Design review: a minibinder for a 2Fe-2S ferredoxin

Target, a 2Fe-2S ferredoxin from Oceanospirillaceae: MSIEIHVTDDLGETQTLTGEPGGTLMELLRDESSGVEGICGGCAACGTCHIVVDEPWQAGLGEPGMDEQILLEALNERTTGSRLSCQLRLAPEMSGMSLTIVPAEC

Starting binder, 90 residues: SKNFRRNFKKTERMKKAVKFFMKTLVKLHEKRGGKLSEEVQERIFKLLLKAFDNPEDAEEIMKEVSKEFDEELAEIIYRIFLKILKEFLQ

Predicted starting complex, target first:
């Protein structure tokens, strides 16, 4: 079962990516060159996989875990829909979700 | 040539990850009412890089880093940094 994700980059360019259940959203975004670096490899240790999930989709993703919440609080670009994409496992109910890439702060 | 370029990229990723981690430490410490001088930040950064060269000493190195933070924050720092270490040592 394929999962479609609608991605907007920091330049406003949009694309639709297709993934499969079982991997993370970060892996999909990184593998498709969408601007996610994933420097820490998805271990919730850095903010380079930061995205903003569009409002209609936010409630269905559940609450961020402790380490994710701690890292998000340290981000200057954090807003209501902020998540670390490495903490979101692709699932069929995500199909159609829209999100915006947040460039890494260096 | 390819091995040099690959090793250079891995080292730069590692330094970038440590820089992000330092930003996280500074921000979390500030939220708790603390402040790290530039001298202390530089010392911590060097200790974190030392842990990559000496992973068997990581626990002892992180005890030294933890002296700058309260116990709760020190536990968080240790847990998250060990994740970073694991990513780059393999």
């Amino acid at each position: 079962m394929s999962i479609e994700i609608h991605v907007t980059d920091d330049l406003g360019e949009t694309q639709t990516l297709t993934g499969e259940p079982g991997g993370t959203l970060m892996e999909l975004l990184r593998d498709e060159s969408s601007g996610v670096e994933g420097i820490c490899g998805g271990c919730a240790a850095c903010g380079t996989c930061h995205i903003v999930v569009d409002e209609p989709w936010q409630a269905g993703l559940g609450e961020p875990g402790m380490d994710e919440q701690i890292l998000l609080e340290a981000l200057n670009e954090r807003t209501t829909g902020s998540r670390l994409s490495c903490q979101l496992r692709l699932a069929p109910e995500m199909s159609g979700m829209s999100l915006t890439i947040v460039p890494a702060e260096c | 040539s390819k091995n040099f370029r690959r090793n250079f990229k891995k080292t730069e990723r590692m330094k970038k990850a440590v820089k992000f981690f330092m930003k996280t430490l500074v921000k979390l410490h500030e939220k708790r009412g603390g402040k790290l001088s530039e001298e202390v930040q530089e010392r911590i950064f060097k200790l974190l890089l030392k842990a990559f060269d000496n992973p068997e000493d990581a626990e002892e190195i992180m005890k030294e880093v933890s002296k700058e933070f309260d116990e709760e924050l020190a536990e968080i720092i240790y847990r998250i940094f060990l994740k970073i270490l694991k990513e780059f040592l393999q």

The site comprised the target's cysteine-rich loop from Glu37 to Thr48, its helical stretch from Asp67 to Ala74, nearby Asn76, and its C-terminal tail. The binder met it with helices 1 and 4. All structures and binding effects here were computed, and only experiments could confirm them.

Design 1. The edits p.Arg13Tyr and p.Lys16Arg replaced helix 1 residues that respectively hydrogen-bonded to the backbone of target Ile39 and packed against it. Together they left predicted binding about level. Tyr13 only grazed Ile39, while Arg16 kept the packing and added a salt bridge to target Glu37, so loss and gain may have cancelled. Neither was retained.

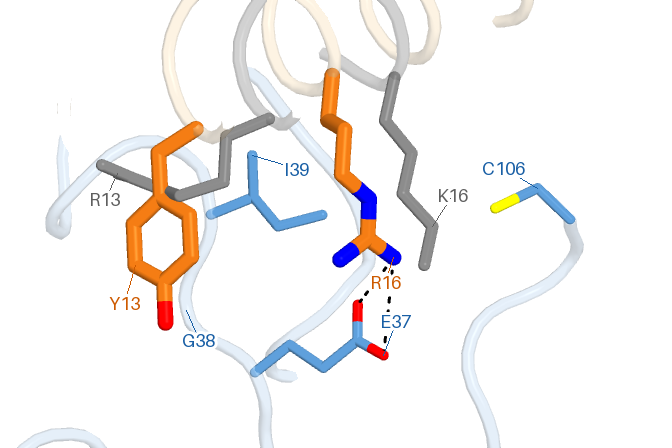
Edits p.Arg13Tyr and p.Lys16Arg near target Glu37 and Ile39, with old side chains gray, new ones orange and target residues blue. Only one of the repeated predictions is pictured each time, with dashes for its possible hydrogen bonds; the text goes by what most predictions agree on, which may be fewer bonds.

Design 2. In helix 4, p.Ile80Leu changed a residue resting on target Ala45. Under this edit, predicted affinity went up. Leu80 packed against target Asp67 instead; branching farther from the backbone, leucine probably fitted the space and the helix better. This became the running best.

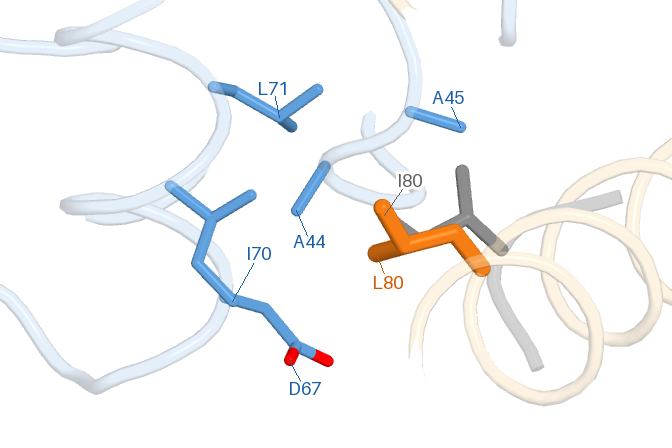
Edit p.Ile80Leu beside target Ala45 and Asp67.

Design 3. The helix 1 edit p.Thr24Val removed the hydroxyl from a residue touching target Ala74. Modelled engagement of the target persisted essentially unchanged. Val24 also reached target Leu71, but binder Lys31 lost its hydrogen bond to the target's Glu73 backbone, perhaps offsetting the nonpolar gain. The edit was set aside.

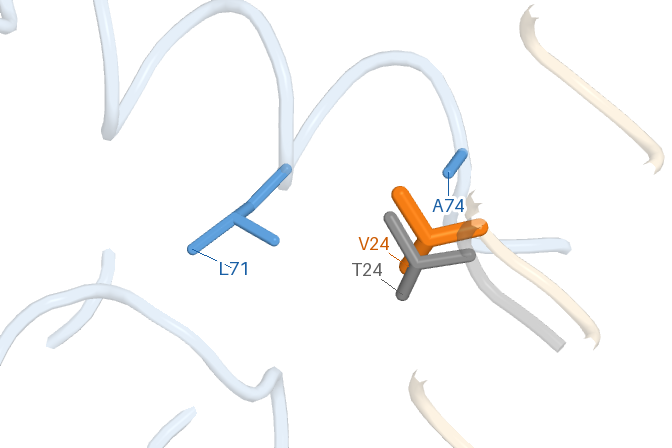
Edit p.Thr24Val beside target Leu71 and Ala74.

Design 4. In helix 4, p.Arg79Glu reversed a charge paired with target Asp67, and p.Phe88His replaced a ring skimming target Ile39 and Cys40. The pair greatly weakened predicted binding and was dropped. No reliable pose emerged; repulsion between Glu79 and Asp67 was a plausible cause.

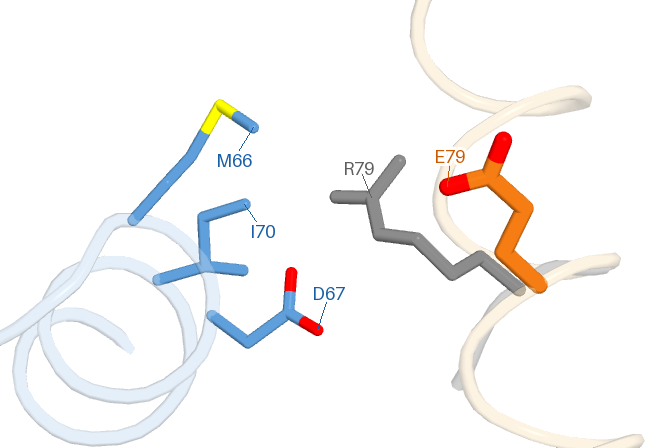
Edit p.Arg79Glu, laid onto the earlier pose, near target Asp67 and Ile70.

Design 5. Here p.Ile44His lay off the interface in helix 2, while p.Ile84Met and p.Glu87Ser changed helix 4 residues touching target Ala45 and Cys40/Gly41, respectively. Predicted affinity held steady. Met84 stayed on Ala45, and Ser87 hydrogen-bonded to the Cys40 backbone and touched target Cys43. The new contacts brought no evident advantage, and none of the edits was kept.

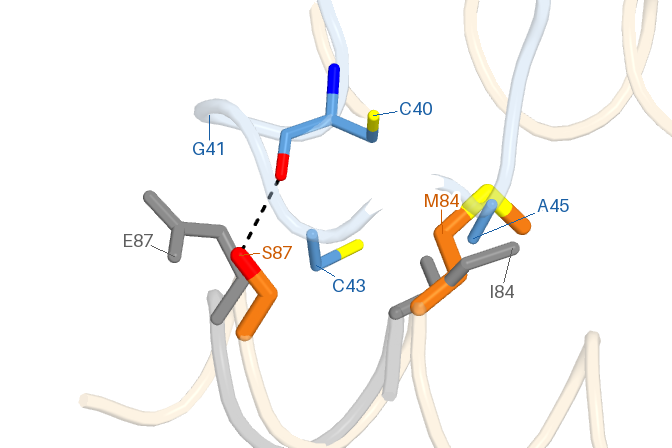
Edits p.Ile84Met and p.Glu87Ser against target Cys40, Cys43 and Ala45.

Design 6. Edits p.Leu25Phe and p.Ala51Val changed residues without steady contacts; p.Leu80Arg and p.Lys83Arg changed two touching target Asp67, with Lys83 forming a salt bridge and also touching target Cys43. Modelled engagement waned. Phe25 reached target Leu71, and Arg80 took over the bridge from position 83, while binder Ile84 left target Ala45. Two arginines may have crowded this spot. The running best stood.

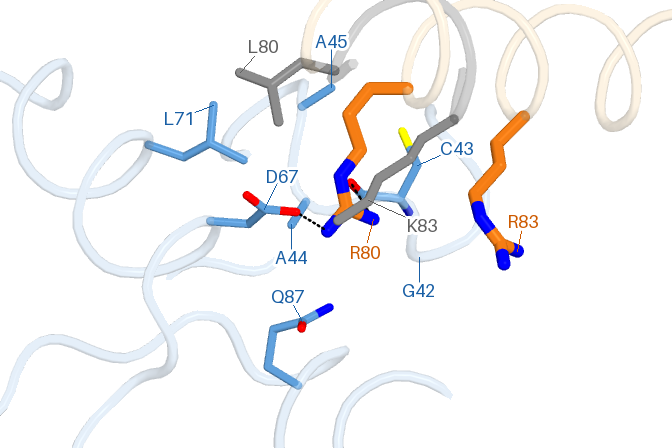
Edits p.Leu80Arg and p.Lys83Arg around target Cys43 and Asp67.

Design 7. The edits p.Lys16Ser, p.Phe21Lys and p.Arg79Ile replaced, in order, a contact with target Ile39, a faint one with Ala45, and the bridge to Asp67. They sharply weakened predicted binding and were discarded. The model found no convincing placement, possibly because contacts on both helices were stripped at once.

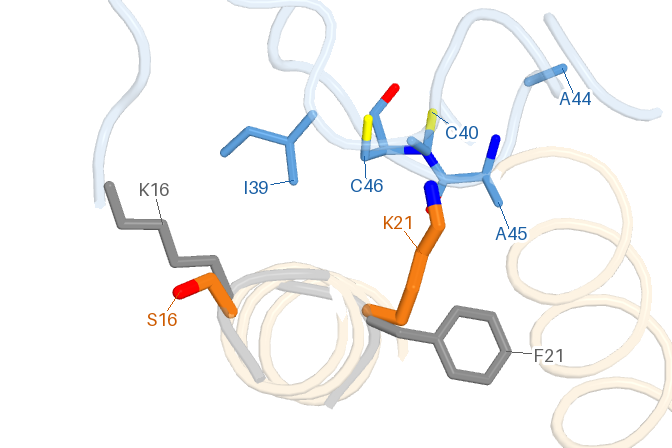
Edits p.Lys16Ser and p.Phe21Lys, laid onto the earlier pose, near target Ile39 and Ala45.

Design 8. Edit p.Phe20Asp replaced a ring covering target Cys46, Gly47, Thr48 and Cys106. With it came p.Leu28Met, p.Lys31Leu and p.Phe88Val, at residues meeting the target's Ile70, Glu73 backbone and, lightly, Ile39/Cys40. Predicted affinity fell steeply, and all were dropped. The pose was uncertain; burying a carboxylate at position 20 was one likely cost.

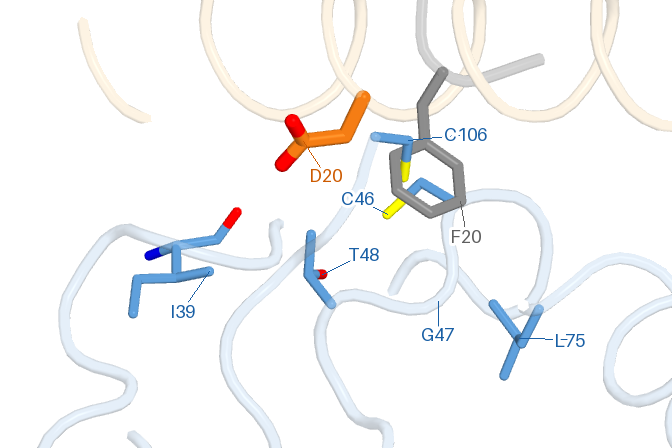
Edit p.Phe20Asp among target Cys46, Gly47, Thr48 and Cys106.

Design 9. The edits p.Lys16Arg, p.Thr24Val and p.Glu87Asn changed residues touching target Ile39, Ala74 and Cys40/Gly41, respectively; p.Gln41Met lay off the interface. Modelled engagement intensified. In a shifted pose, Arg16 met target Cys46 and Cys106, Val24 met Leu71, and Asn87 packed on Met26, Gly47 and Cys86, hydrogen-bonding to Arg30 and the Gly47 backbone. A neutral amide may have suited this acidic target better than glutamate, though no edit could claim the gain. All four entered the running best.

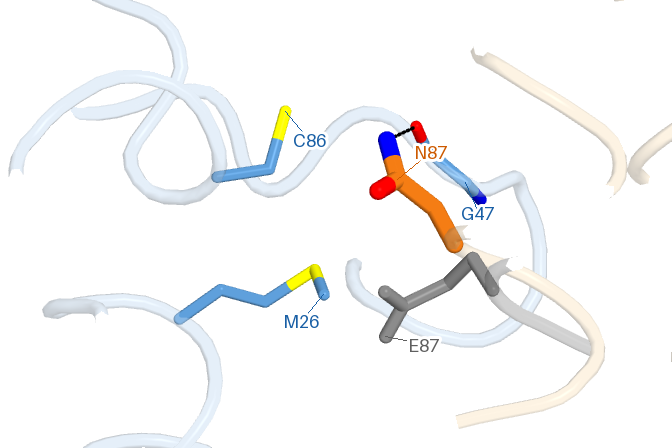
Edit p.Glu87Asn near target Met26, Gly47 and Cys86, with the old binder laid onto the new pose.

Design 10. Edit p.Phe20Val shrank a residue now touching target Thr48, Leu71, Ala74 and Leu75; p.Ile84Met and p.Phe88Met replaced residues on Leu71 and just brushing Ala45. The trio greatly strengthened predicted binding. The pose moved again: Val20 settled on target Ile39, Cys46 and Thr48, both methionines reached Cys40, and binder Arg16 hydrogen-bonded to the target's Glu105 backbone. Smaller or more flexible side chains probably let the loop nestle closer. All three were carried forward.

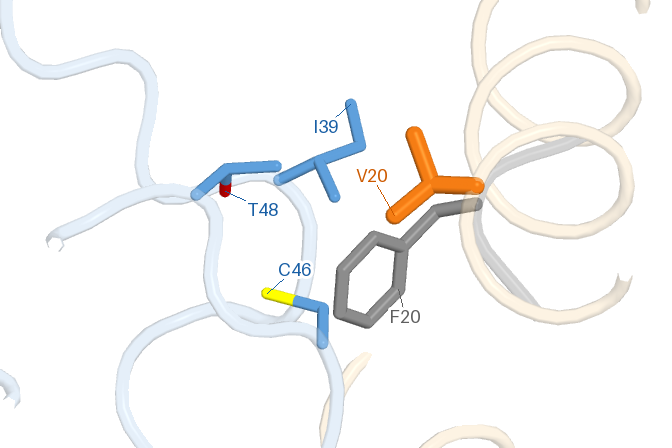
Edit p.Phe20Val against target Ile39, Cys46 and Thr48, with the old binder laid onto the new pose.

Design 11. Edits p.Arg79Leu and p.Met88Leu changed the residues bridging to target Asp67 and packing on target Cys40. Under them, predicted affinity dropped sharply. Leu88 preserved its contact, but Leu79 made no lasting one, pointing to the missing salt bridge; binder Arg16 also lost its bond to target Glu105. Neither edit was kept.

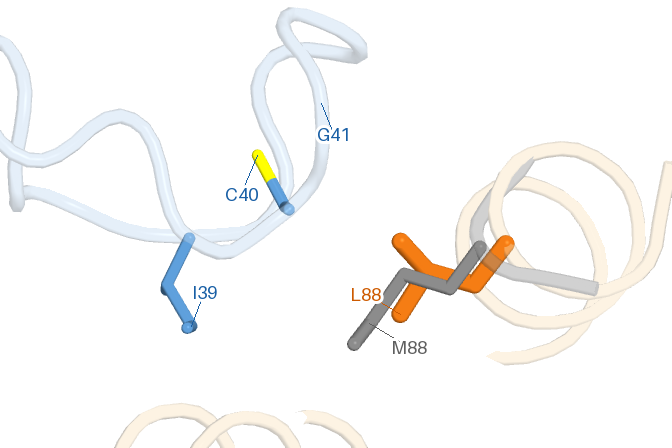
Edit p.Met88Leu beside target Ile39 and Cys40.

Design 12. Edit p.Lys23Ile removed a hydrogen bond to the target's Cys106 backbone, p.Arg79Lys and p.Leu80Lys changed partners of target Asp67, and p.Met84Gln changed a residue on Cys40 and Ala45. Modelled engagement waned drastically, and the set was rejected. No dependable pose remained. Positive charge at 79 did not suffice here, perhaps because positions 80 and 84 had turned polar.

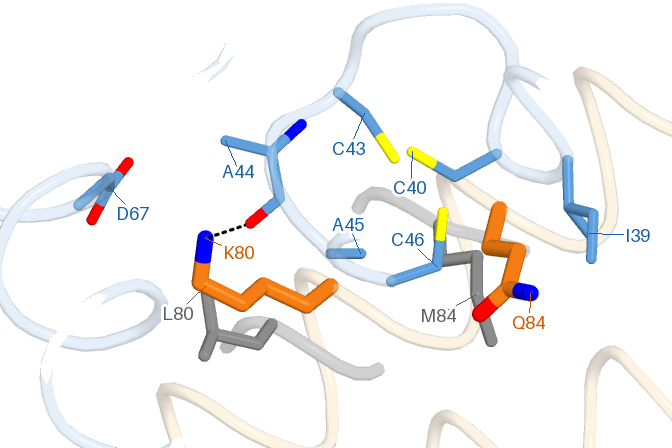
Edits p.Leu80Lys and p.Met84Gln near target Cys40, Ala45 and Asp67.

Design 13. In helix 1, p.Met14Ala changed a residue without steady contacts, and p.Phe21His one that grazed target Ala45. The pair strengthened predicted binding. Neither new residue held the target, but binder Lys23, Leu80 and Met88 gained packing on target Glu105, Leu71 and Ile39, respectively, suggesting an indirect improvement in fit. This became the running best.

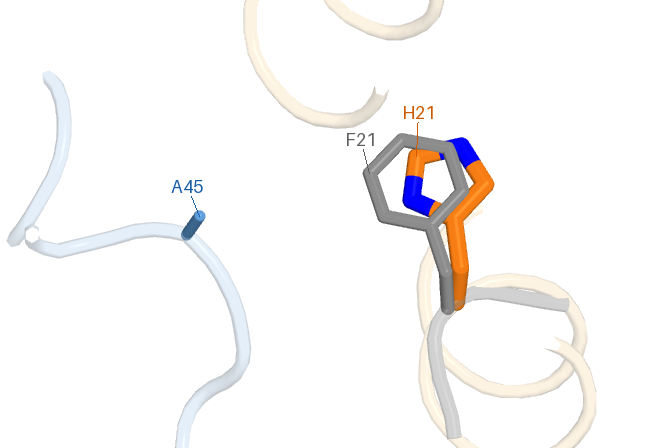
Edit p.Phe21His near target Ala45.

Design 14. Edits p.Lys19Phe and p.Lys31Tyr replaced one lysine skimming target Cys106 and another packing and hydrogen-bonding at target Glu73. Predicted affinity went down steeply. Neither ring found a steady partner, and binder Val20 left target Ile39. Losing positive charge near an acidic surface may have mattered. Both were dropped.

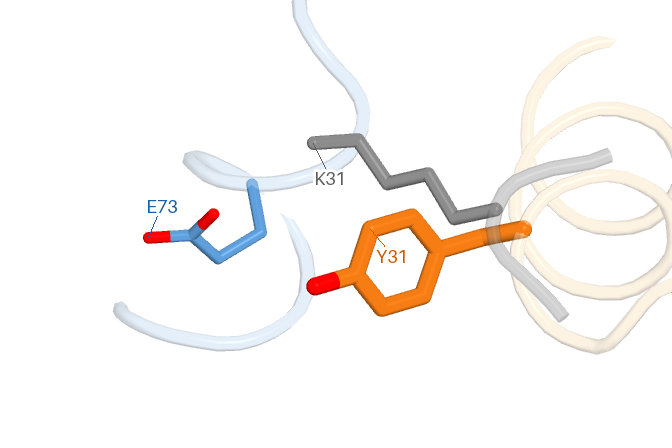
Edit p.Lys31Tyr near target Glu73.

Design 15. Edit p.Arg16Lys changed a residue holding target Glu37, Ile39 and the Glu105 backbone, and p.Val24Thr one on target Leu71 and Ala74; p.Lys2Asn and p.Ile44His lay off the interface. Modelled engagement diminished. Lys16 kept the salt bridge but lost Glu105, Thr24 scarcely reached its partners, and binder Val20 left target Ile39 and Cys46. Helix 1 apparently sat more loosely, and the running best stood.

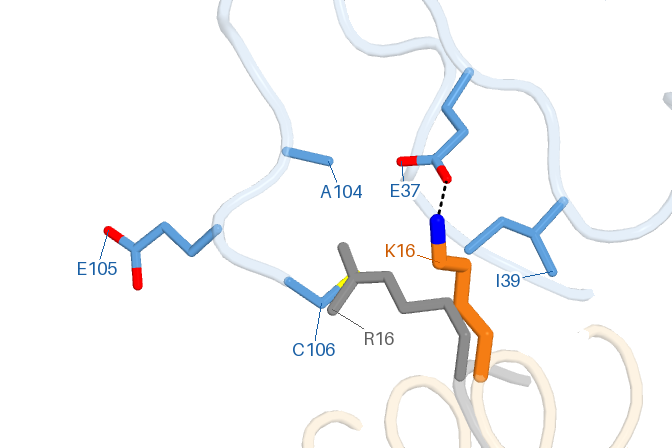
Edit p.Arg16Lys among target Glu37, Ile39 and Glu105.

Design 16. Edit p.Arg16Lys, at the same Glu37, Ile39 and Glu105 contacts, was paired with p.Lys10Arg, which lay clear of the target. The pair greatly weakened predicted binding and was discarded. Again the Glu105 bond and the Val20 contact with target Ile39 vanished, suggesting that arginine's broader head group spanned loop and tail better in this pose. The contacts did not explain why the loss exceeded design 15's.

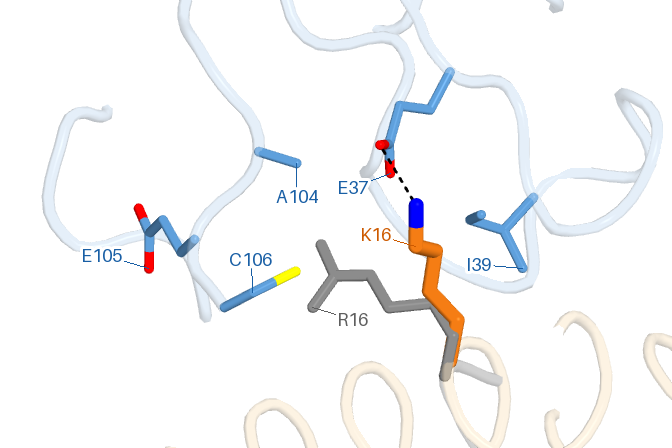
Edit p.Arg16Lys beside target Glu37, Ile39 and Glu105.

Design 17. Edits p.Lys27Ile, p.Lys31Arg and p.Asn87Leu replaced residues hydrogen-bonded to target Asn76, the Glu73 backbone and the Cys40 backbone, respectively; p.Ile76Leu changed one on target Ile70. Predicted affinity plunged, and none was kept. The binder had no trustworthy pose, plausibly because the aliphatic residues at 27 and 87 could not make those bonds.

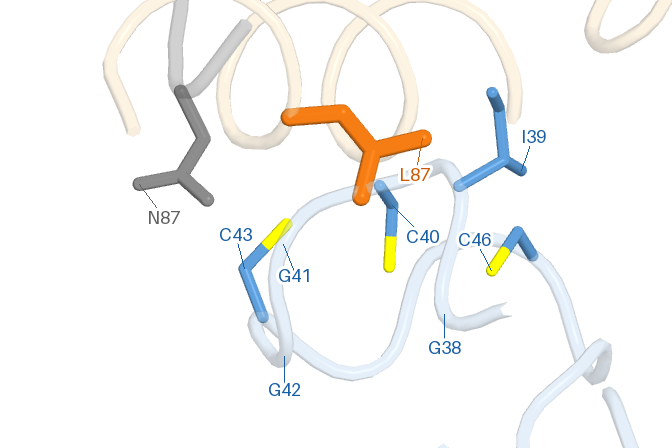
Edit p.Asn87Leu, laid onto the earlier pose, near target Cys40 and Cys43.

Design 13 was the overall best, with predicted binding far stronger than the start's and a confidently modelled interface. It combined the edits of designs 2, 9, 10 and 13.

Final binder: SKNFRRNFKKTERAKRAVKVHMKVLVKLHEKRGGKLSEEVMERIFKLLLKAFDNPEDAEEIMKEVSKEFDEELAEIIYRLFLKMLKNMLQ

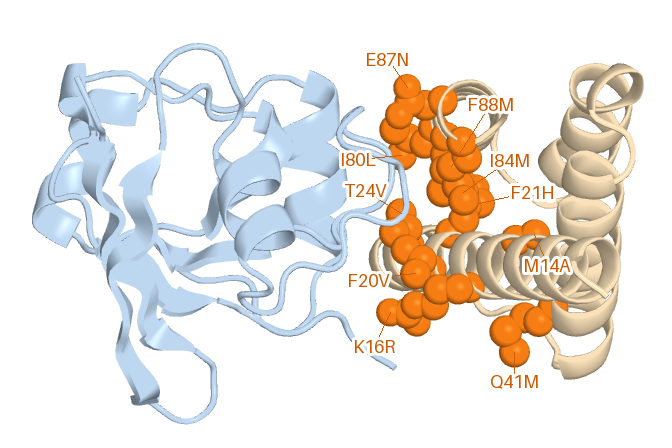
The final complex, with the target pale blue, the binder pale orange and side chains differing from the start as orange spheres.

The predictions favored a nonpolar center: binder Val20, Met84 and Met88 around the target's Ile39-to-Thr48 loop, and Val24, Leu28, Ile76 and Leu80 along its helix. Of these, only leucine at 80 showed a gain in isolation; valine at 24 was neutral alone.

Around that center, they favored basic and hydrogen-bonding binder residues: Arg16 between target Glu37 and Glu105, Lys23 at the tail, Lys27 at Asn76, Lys31 at Glu73, Asn87 at the Cys40 backbone, and Arg79 and Lys83 at Asp67. Every design that replaced Arg79 was predicted to bind far more weakly, though each carried other edits. With the same caveat, the predictions argued against charge at 20 or 80, lysine at 16 in the final pose, and trading the rim's polar residues for hydrophobic ones.